# An antibody Fv against an archaeal rhodanese domain

The binder covered a mixed surface on an archaeal rhodanese domain-containing protein: a tryptophan-bearing loop, a hydrophobic helical patch, a glycine-rich loop and a partly charged rim. All structures and binding outcomes described here were computed, and none came from an assay.

Target sequence: MIKHWRATLKLLSSLGKSEEFEWSEITVDELFERVNSDQPPLLIDVRSPKEFNEGYGHLPNARSIPVLKIESHLEDLESFKEKEIVTMCPGGGLSLVAVDILEKAGFKDVKSLKGGTDLWHQSGYPTTIPNMDEGE

Starting Fv: VH: EVQLVESGGGLVQPGGSLRLSCAASGYDFSLSLMNWVRQAPGKGLEWVGMILTFVGSTRYNQKFKDRFTISVDKSKNTLYLQMNSLRAEDTAVYYCARRDLLYKDYEIDYWGQGTLVTVSS VL: DIQMTQSPSSLSASVGDRVTITCRASKTIVIFLAWYQQKPGKAPKLLIYSASNLQSGVPSRFSGSGSGTDFTLTISSLQPEDFATYYCQQSDGNLYTFGQGTKVEIK

Computed backbone of the complex, before any changes:
């Protein structure tokens, strides 16, 4: 085996490429900071409308877009293609599918909430339930 | 009823290749994180890797990344594990295991029965 | 990678005993921990998810606790059908990792 500076550099570059894939995720603590910033992210809750409106409710200002309906809402989301978007579900797994759908549609900055709305709620972060007049 | 049925195990010589299959039914295969987990005789569980079935993106235990490839055929609801350059230490029962992203989006909640791979001369 | 260390590696206990198994992560995994039971010749079965939530159909004598790096599985009153090997598994990192297992033997 011949060991040269050039061969070593090529090997390291190749190894770096092979390990680049990661899930695009954001923690509940990071998201709490982001929602209280000057430019808060667009929040997309991909749970069912029932989950969104019942129980502990949802993150304040979140939009209810079930994961399988994201593609039909892409036109409505067009202005957010360059903006920060966070997707969420109860455990943080289904929202990874939402990240993939949006990224393939050209959205540049999409992350899934790690631990989901359940961990957000368990951590004591605010949630809301729609006004009863609105929820009728 | 959820079913995960592994197949394709058997005896193979060192250096050989084998493709395992996991036929899935009873749930929305396209909205899942599917896993391969192996267990050598008398040993513990070892995670091999996972695939997000909707898009086909994968993560691997670094130990296997150069020799093993996880893939899916969504039209057949089937998970695959391609194993190359097999070694004696790859002898194990191989399980497919599901994390359903639609309803039980927390952890691996269902396991197949496993298929035995034996790597021996 | 996040290493998961279970303790003890094995234990013997009598029917009716309280059994405690611990799992330590090499760095915080918040609550992203599951417990599995595996009987000889069988596939693993999920007992506890997200550190402390009991899976549907699992007897209430099983409970999980902990967060961060230290987690515990408790069997409040051991039954004959509970002799098995128990595994913890983390799902917080880029890679899933199992603990090495704890074999629970009757007597």
């Amino acid at each position: 085996m011949i060991k040269h500076w050039r061969a070593t550099l090529k090997l390291l570059s190749s190894l770096g490429k092979s390990e680049e894939f990661e899930w695009s995720e954001i923690t509940v603590d990071e998201l709490f900071e982001r929602v209280n910033s000057d430019q808060p992210p667009l929040l997309i809750d991909v749970r069912s409308p029932k989950e969104f409106n019942e129980g502990y409710g949802h993150l304040p200002n979140a939009r209810s877009i079930p994961v399988l309906k994201i593609e039909s809402h892409l036109e409505d989301l067009e202005s957010f293609k360059e903006k920060e978007i966070v997707t969420m579900c109860p455990g943080g797994g289904l929202s990874l599918v939402a990240v993939d759908i949006l990224e393939k549609a050209g959205f540049k900055d999409v992350k899934s909430l790690k631990g989901g709305t359940d961990l957000w709620h368990q951590s004591g972060y605010p949630t809301t339930i729609p006004n009863m007049d609105e929820g009728e | 009823e959820v079913q995960l049925v592994e197949s394709g195990g058997g005896l193979v010589q060192p250096g050989g290749s084998l493709r395992l299959s996991c036929a899935a039914s009873g749930y929305d295969f396209s909205l899942s994180l599917m896993n391969w987990v192996r267990q050598a005789p008398g040993k513990g569980l070892e995670w091999v890797g996972m695939i997000l079935t909707f898009v086909g993106s994968t993560r691997y235990n670094q130990k296997f990344k150069d020799r093993f490839t996880i893939s899916v055929d969504k039209s057949k609801n089937t998970l695959y594990l391609q194993m190359n350059s097999l070694r004696a230490e790859d002898t194990a029962v191989y399980y497919c295991a599901r994390r359903d992203l639609l309803y039980k989006d927390y952890e691996i909640d269902y396991w197949g029965q496993g298929t035995l791979v034996t790597v021996s001369s | 990678d996040i290493q998961m260390t279970q303790s003890p590696s094995s234990l013997s206990a009598s029917v009716g005993d309280r059994v405690t198994i611990t799992c330590r992560a090499s760095k915080t995994i918040v609550i992203f921990l599951a417990w599995y039971q595996q009987k000889p010749g069988k596939a693993p079965k999920l007992l506890i998810y997200s550190a402390s939530n009991l899976q549907s159909g699992v007897p209430s004598r099983f409970s999980g606790s902990g967060s961060g790096t230290d987690f515990t599985l408790t069997i409040s009153s051991l039954q004959p059908e509970d002799f098995a090997t128990y595994y913890c598994q983390q799902s917080d990192g880029n890679l899933y990792t199992f603990g090495q297992g704890t074999k629970v033997e009757i007597k």

Numbering is sequential along each chain. H: and L: mark the binder's heavy and light chains, and unprefixed residues belong to the target. Each step was compared with the parent sequence, the best design up to that point, and its replacements were carried forward only if the prediction improved.

## The glycine-rich loop and the helical patch

Step 1 was H:Leu101Pro/L:Val30Lys. H:Leu101, in CDR-H3, had rested on Gly93 and Leu94, and L:Val30, in CDR-L1, on Leu119. Predicted affinity fell steeply. The proline kept only Leu94, the lysine found no stable partner, and H:Asp105 lost its hold on Gly93. Proline restricts the backbone and may have distorted CDR-H3, although either replacement could have contributed.

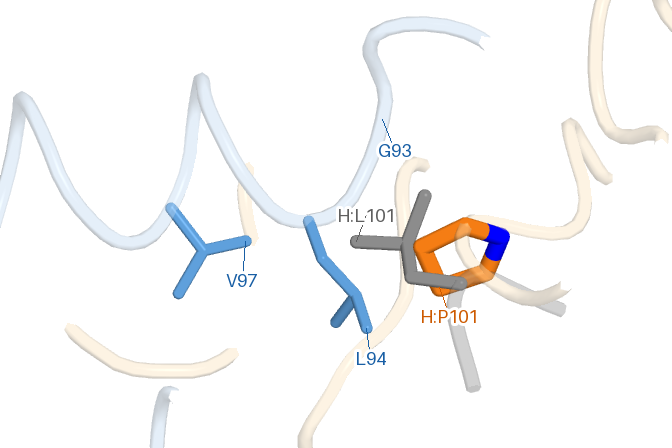
H:Leu101Pro near Gly93, Leu94 and Val97, with the old side chain gray, the new one orange and target residues blue, as in all close-ups. Here and below, any dashes link polar atoms that lie close in one sampled model; the text counts only contacts that most of the models share.

Step 2, H:Leu31Phe/H:Val55Ile, enlarged a CDR-H1 residue that touched Leu68 and a CDR-H2 residue that touched Asp100. Predicted affinity held about level, and the parent sequence stayed. The phenylalanine reached Val67 and Leu94 as well as Leu68, while the isoleucine remained against Asp100. Either both replacements mattered little or their effects cancelled.

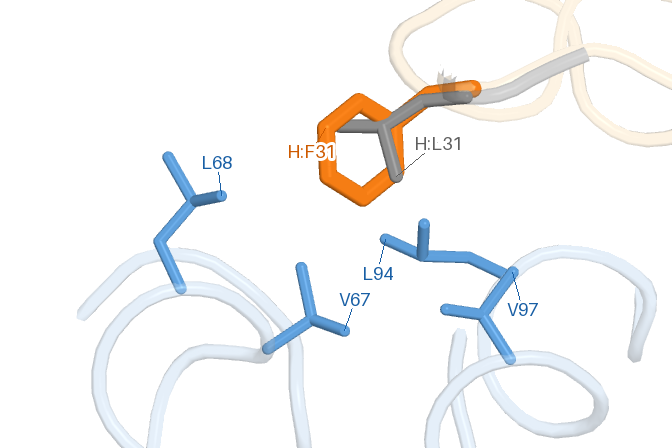
H:Leu31Phe with Val67, Leu68, Leu94 and Val97.

Step 3 was H:Asp105Phe. This CDR-H3 aspartate had lain against Gly91 and Gly93 and hydrogen-bonded to the backbone of Gly93 and Leu94. By the model, the variant was less likely to bind. The phenylalanine made no lasting contact, and the hydrogen bond from H:Tyr106 to Asp118 also disappeared. Glycine-rich loops often expose backbone NH groups, which probably explains why a carboxylate suited this site better than a nonpolar ring.

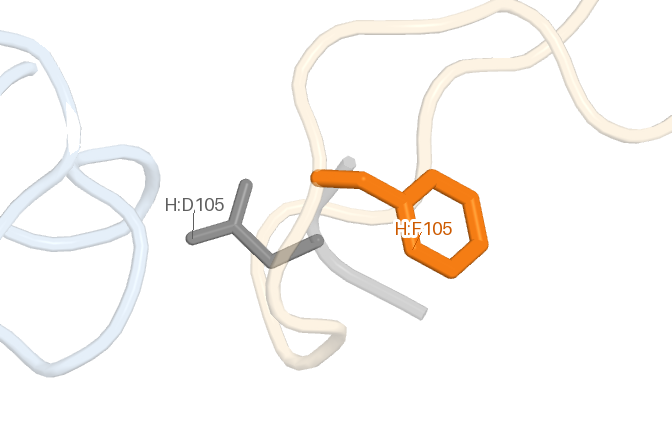
H:Asp105Phe, with the old binder laid onto the new pose and no target residue close enough to draw.

## Around Trp23

In step 4, H:Met50Arg replaced a CDR-H2 methionine that only grazed Trp23. Predicted affinity fell. The arginine did settle against the tryptophan, but the salt bridge between L:Asp92 and Lys114 was lost. A long, charged side chain may have been hard to accommodate here without disturbing other contacts.

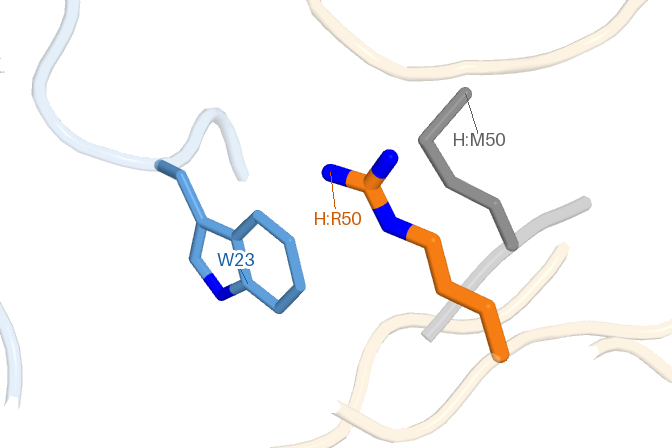
H:Met50Arg beside Trp23.

Step 5 combined H:Leu52Phe/L:Val30Asp. The leucine had sat among Trp23, Leu96 and Val97, and the valine against Leu119. The pair made binding less likely, by the model. The phenylalanine gained no new partners, the aspartate let go of Leu119, and L:Asp92 lost its backbone hydrogen bond to Lys114. Crowding by the ring and a charge near a hydrophobic residue were both plausible causes.

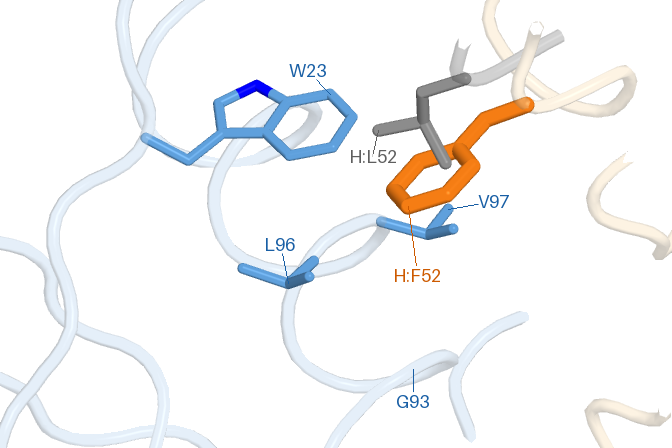
H:Leu52Phe with Trp23, Gly93, Leu96 and Val97.

## Along the helical patch

Step 6 was H:Leu31Phe/H:Lys104Ser. H:Leu31 had touched Leu68, whereas H:Lys104, in CDR-H3, had no consistent target contact. Predicted affinity rose, and this design became the parent sequence. The ring spread over Leu68, Leu94 and Val97, and H:Leu102 now met Leu94, although the serine stayed out of contact and H:Asp105 lost its bond to Leu94. Broader hydrophobic cover may have helped, but the same phenylalanine had brought no net gain in step 2, so it could not take sole credit.

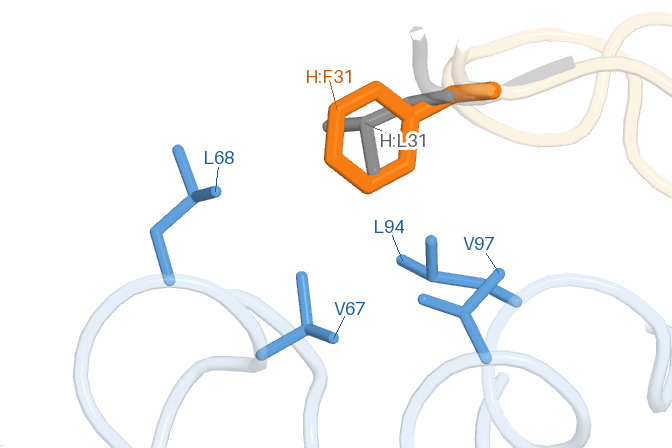
H:Leu31Phe with Val67, Leu68, Leu94 and Val97.

Step 7, H:Leu101Trp, returned to the leucine resting on Gly93 and Leu94. The variant was far less likely to bind, by the model, and could not be placed reliably on the target. The indole was probably too bulky for a site so close to the target's backbone.

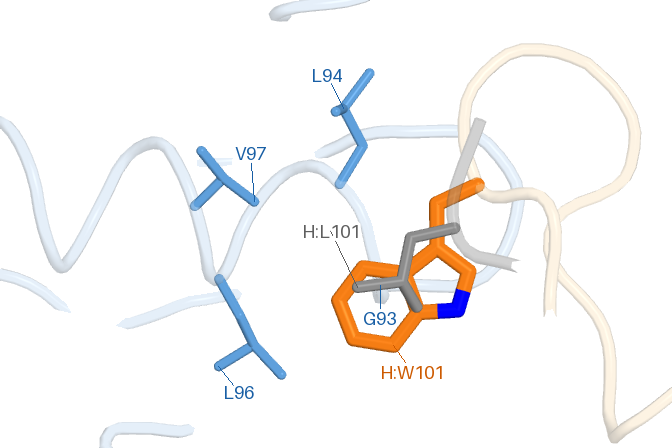
H:Leu101Trp with Gly93, Leu94, Leu96 and Val97.

Step 8, H:Phe54Ile/H:Leu101Asn, changed that leucine together with the CDR-H2 ring covering Val97 and Ile101. Predicted affinity dropped sharply, again leaving no trustworthy binding geometry. Asparagine is close to leucine in size but polar, and isoleucine offers less surface than phenylalanine, so both may have weakened the hydrophobic packing.

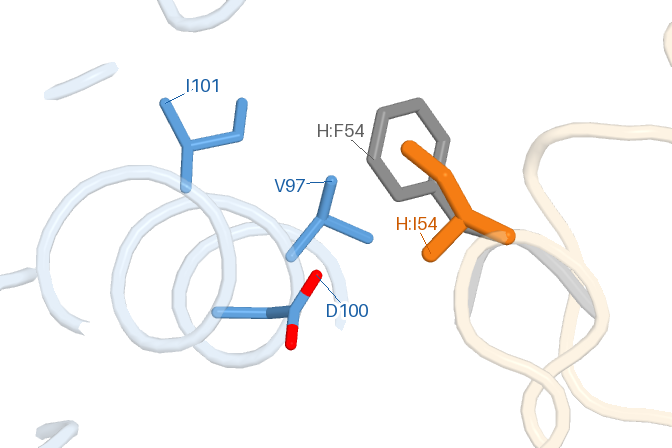
H:Phe54Ile near Val97, Asp100 and Ile101, with the variant laid onto the earlier design's pose.

## Trp23 and its acidic neighbors

Step 9 was H:Arg59Phe/L:Asn94Arg. In the parent sequence, H:Arg59 of CDR-H2 lay on Trp23 and formed a salt bridge with Glu25, while L:Asn94 of CDR-L3 brushed Glu22. A large fall in predicted affinity followed. The phenylalanine engaged nothing steadily. The new arginine reached Trp23, but H:Leu33 left it, and H:Asp105 lost backbone bonds to Gly91 and Gly92. An arginine on the other chain apparently could not stand in for the original.

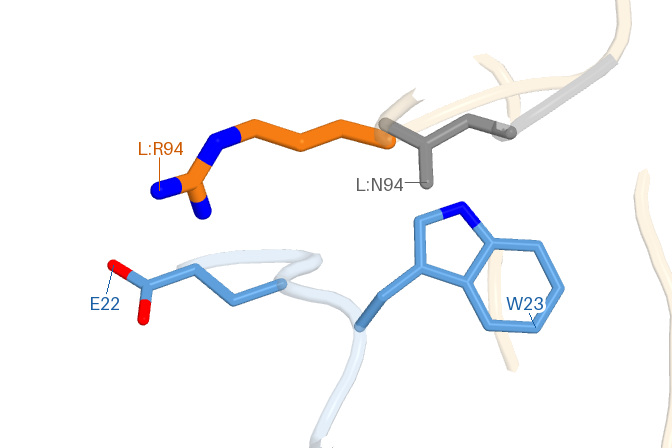
L:Asn94Arg with Glu22 and Trp23.

Step 10, H:Leu33Lys/L:Val30Ile, altered the CDR-H1 leucine on Trp23 and the valine on Leu119. Binding became much less likely, by the model. Neither new side chain kept its contact, and hydrogen bonds to Gly91 and Lys114 were lost. The cost of burying a lysine charge was a reasonable explanation, though that replacement was never tested alone.

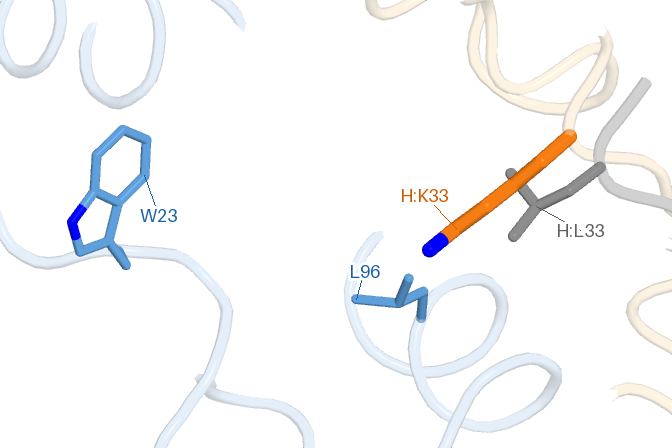
H:Leu33Lys with Trp23 and Leu96.

## Between Asp100 and the glycine-rich loop

Step 11 was H:Val55Tyr/L:Ser91Pro. The valine had leaned on Asp100, and the CDR-L3 serine had no regular partner on the target. Predicted affinity fell heavily. The tyrosine hydrogen-bonded to Glu71 and met Asp100, Ile101 and Lys104, while the proline stayed out of contact. However, the binder shifted, separating H:Leu33 from Trp23 and H:Asp105 from Gly91. The ring's bulk or the proline's rigidity may have traded central contacts for peripheral ones.

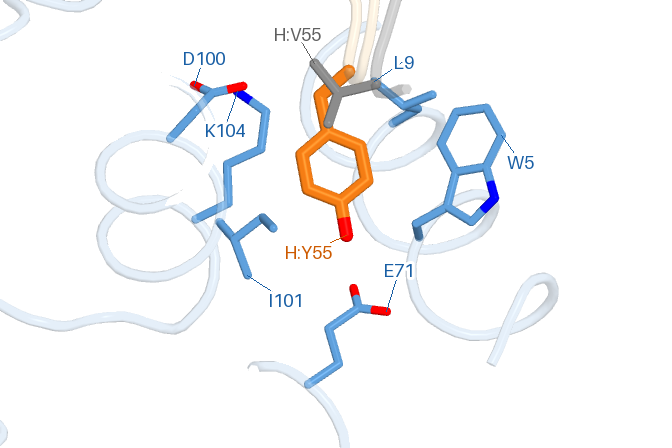
H:Val55Tyr with Glu71, Asp100, Ile101 and Lys104 among the surrounding target residues.

In step 12, H:Arg99Leu removed a CDR-H3 arginine that only skimmed Gly91, Gly92 and Gly93. By the model, this design was less likely to bind. The leucine had no steady contact, and so small a change at the interface did not explain the result. The arginine may have supported the shape of its own loop.

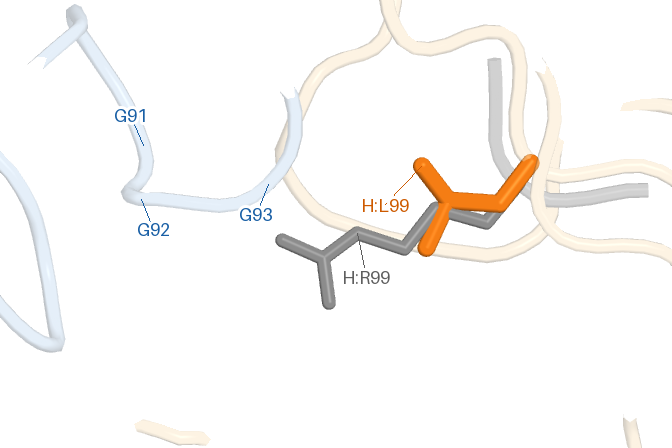
H:Arg99Leu near Gly91, Gly92 and Gly93.

Step 13 was H:Phe31Val/H:Asp105Thr. The ring had covered Leu68, Leu94 and Val97, and the aspartate had bonded to the backbone of Gly91, Gly92 and Gly93. Predicted affinity plunged. The valine lost the patch, the threonine merely rested on Gly91, and contacts with Asp118 and Leu119 were also lost. The valine was probably too short, and a neutral hydroxyl a poor substitute for the carboxylate.

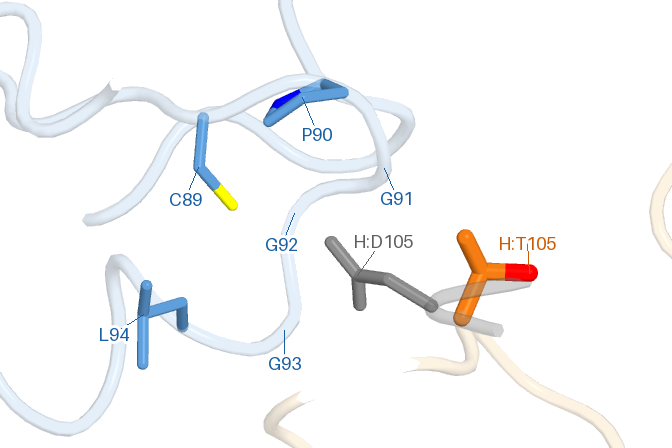
H:Asp105Thr beside the target stretch from Cys89 to Leu94.

Step 14, H:Val55Gly, removed the side chain leaning on Asp100. The variant was more likely to bind, by the model, and became the parent sequence. The glycine lay lightly against Asp100 and Lys104, and H:Asp105 regained its bond to the Leu94 backbone. Glycine may have eased the CDR-H2 turn or taken nonpolar bulk away from charged residues. Either reading was consistent with the lack of gain from the isoleucine and tyrosine variants.

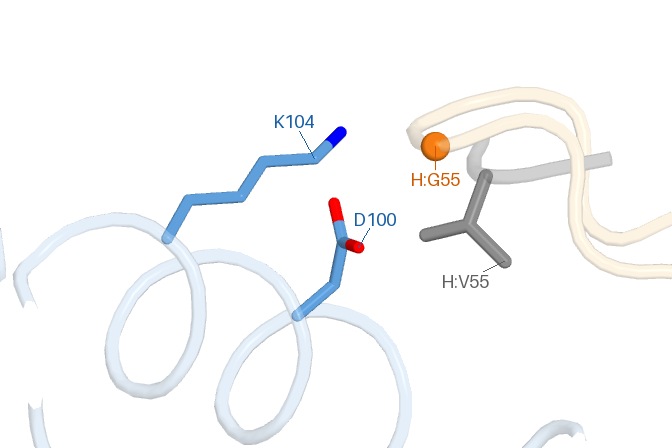
H:Val55Gly with Asp100 and Lys104.

## The flanks of the interface

Step 15, H:Ser57Thr, added a methyl group to a CDR-H2 residue touching Glu22 and Trp23. Predicted affinity was essentially unchanged, so the serine stayed. The threonine kept only the Trp23 contact, suggesting that either small hydroxyl side chain would serve.

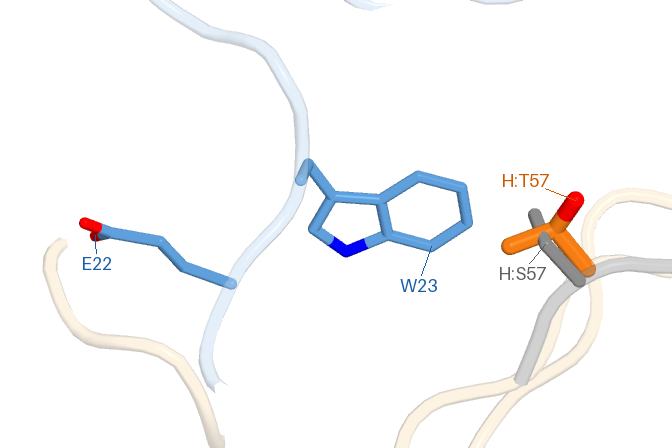
H:Ser57Thr with Glu22 and Trp23.

Step 16 was L:Val30Ser/L:Leu95Ser. The valine had touched Leu119, and the CDR-L3 leucine had no persistent target contact. Predicted affinity rose, and both serines entered the parent sequence. L:Ser30 only brushed Leu119, and L:Ser95 remained out of contact. Elsewhere, H:Arg59 gained a hydrogen bond to the Trp23 backbone, while H:Leu101 left Leu94. These changes offered no clear explanation, and neither serine could be credited separately.

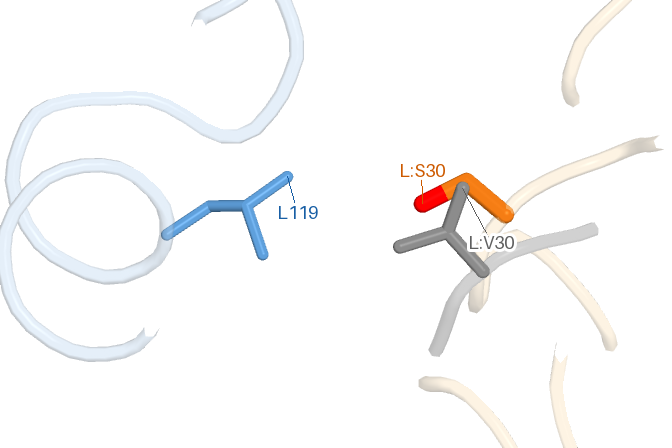
L:Val30Ser beside Leu119.

Step 17, H:Phe31Ile/H:Thr58Ser, replaced the ring on Leu68, Leu94 and Val97 and a CDR-H2 threonine that grazed Phe21 and Trp23. Binding was less likely, by the model, and the parent sequence was retained. The isoleucine scarcely reached the patch, and the serine had no stable contact. As in step 13, a smaller side chain at H:31 probably covered too little, though a second replacement was again involved.

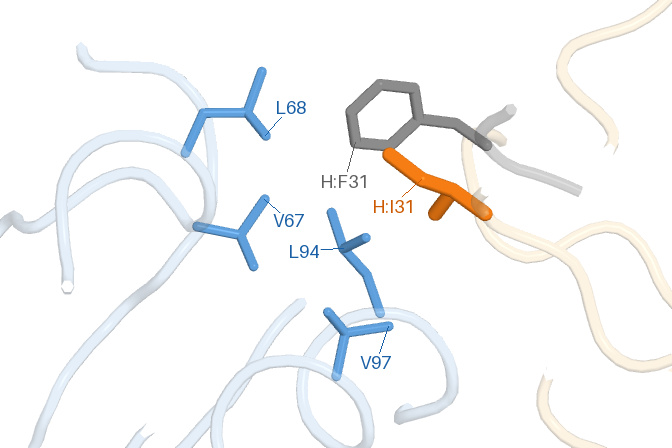
H:Phe31Ile with Val67, Leu68, Leu94 and Val97.

## The assembled interface

The best design came from step 16 and carried H:Leu31Phe/H:Val55Gly/H:Lys104Ser/L:Val30Ser/L:Leu95Ser. Its predicted affinity was far above that of the starting Fv, and its interface was modelled with confidence. In that model, the backbone of H:Gly55 hydrogen-bonded to Asp100 and Lys104, and the framework residue H:Lys65 formed a salt bridge with Glu20.

Final Fv: VH: EVQLVESGGGLVQPGGSLRLSCAASGYDFSFSLMNWVRQAPGKGLEWVGMILTFGGSTRYNQKFKDRFTISVDKSKNTLYLQMNSLRAEDTAVYYCARRDLLYSDYEIDYWGQGTLVTVSS VL: DIQMTQSPSSLSASVGDRVTITCRASKTISIFLAWYQQKPGKAPKLLIYSASNLQSGVPSRFSGSGSGTDFTLTISSLQPEDFATYYCQQSDGNSYTFGQGTKVEIK

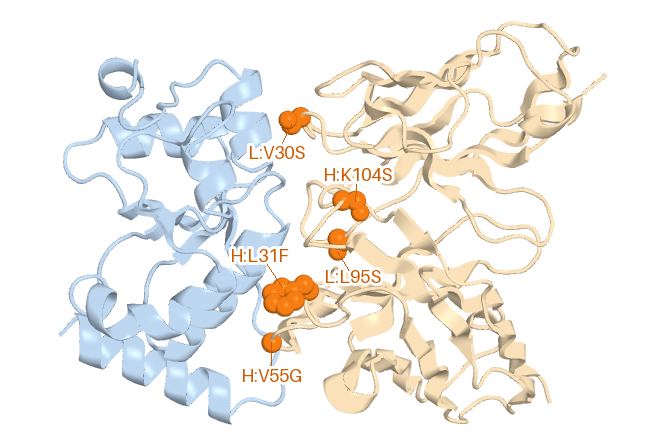
The whole final complex, with the target pale blue, the binder pale orange and side chains that differ from the start as orange spheres.

## What this target wants from a binder

At the glycine-rich loop, the predictions favored a carboxylate at H:105 to bond with the backbone, a leucine at H:101 and an arginine at H:99. On the helical patch, they favored phenylalanines at H:31 and H:54, with glycine at H:55 facing Asp100 and Lys104. Trp23 was best served by the nonpolar H:Leu33, H:Met50 and H:Leu52, together with H:Arg59, which also paired with Glu25. At the rim, the favored design kept H:Tyr106 on Asp118, L:Asp92 on Lys114, and L:Ile31 and L:Phe32 on Leu119, with serines at the peripheral H:104, L:30 and L:95.

The predictions argued against tryptophan at H:101, loss of the H:105 carboxylate and arginine at H:50. Less certainly, because the replacements came in pairs, they disfavored lysine at H:33, smaller side chains at H:31 and H:54, rings at H:52, H:55 and H:59, proline or asparagine at H:101, and proline at L:91. Added contacts did not raise predicted affinity when established ones were lost in exchange.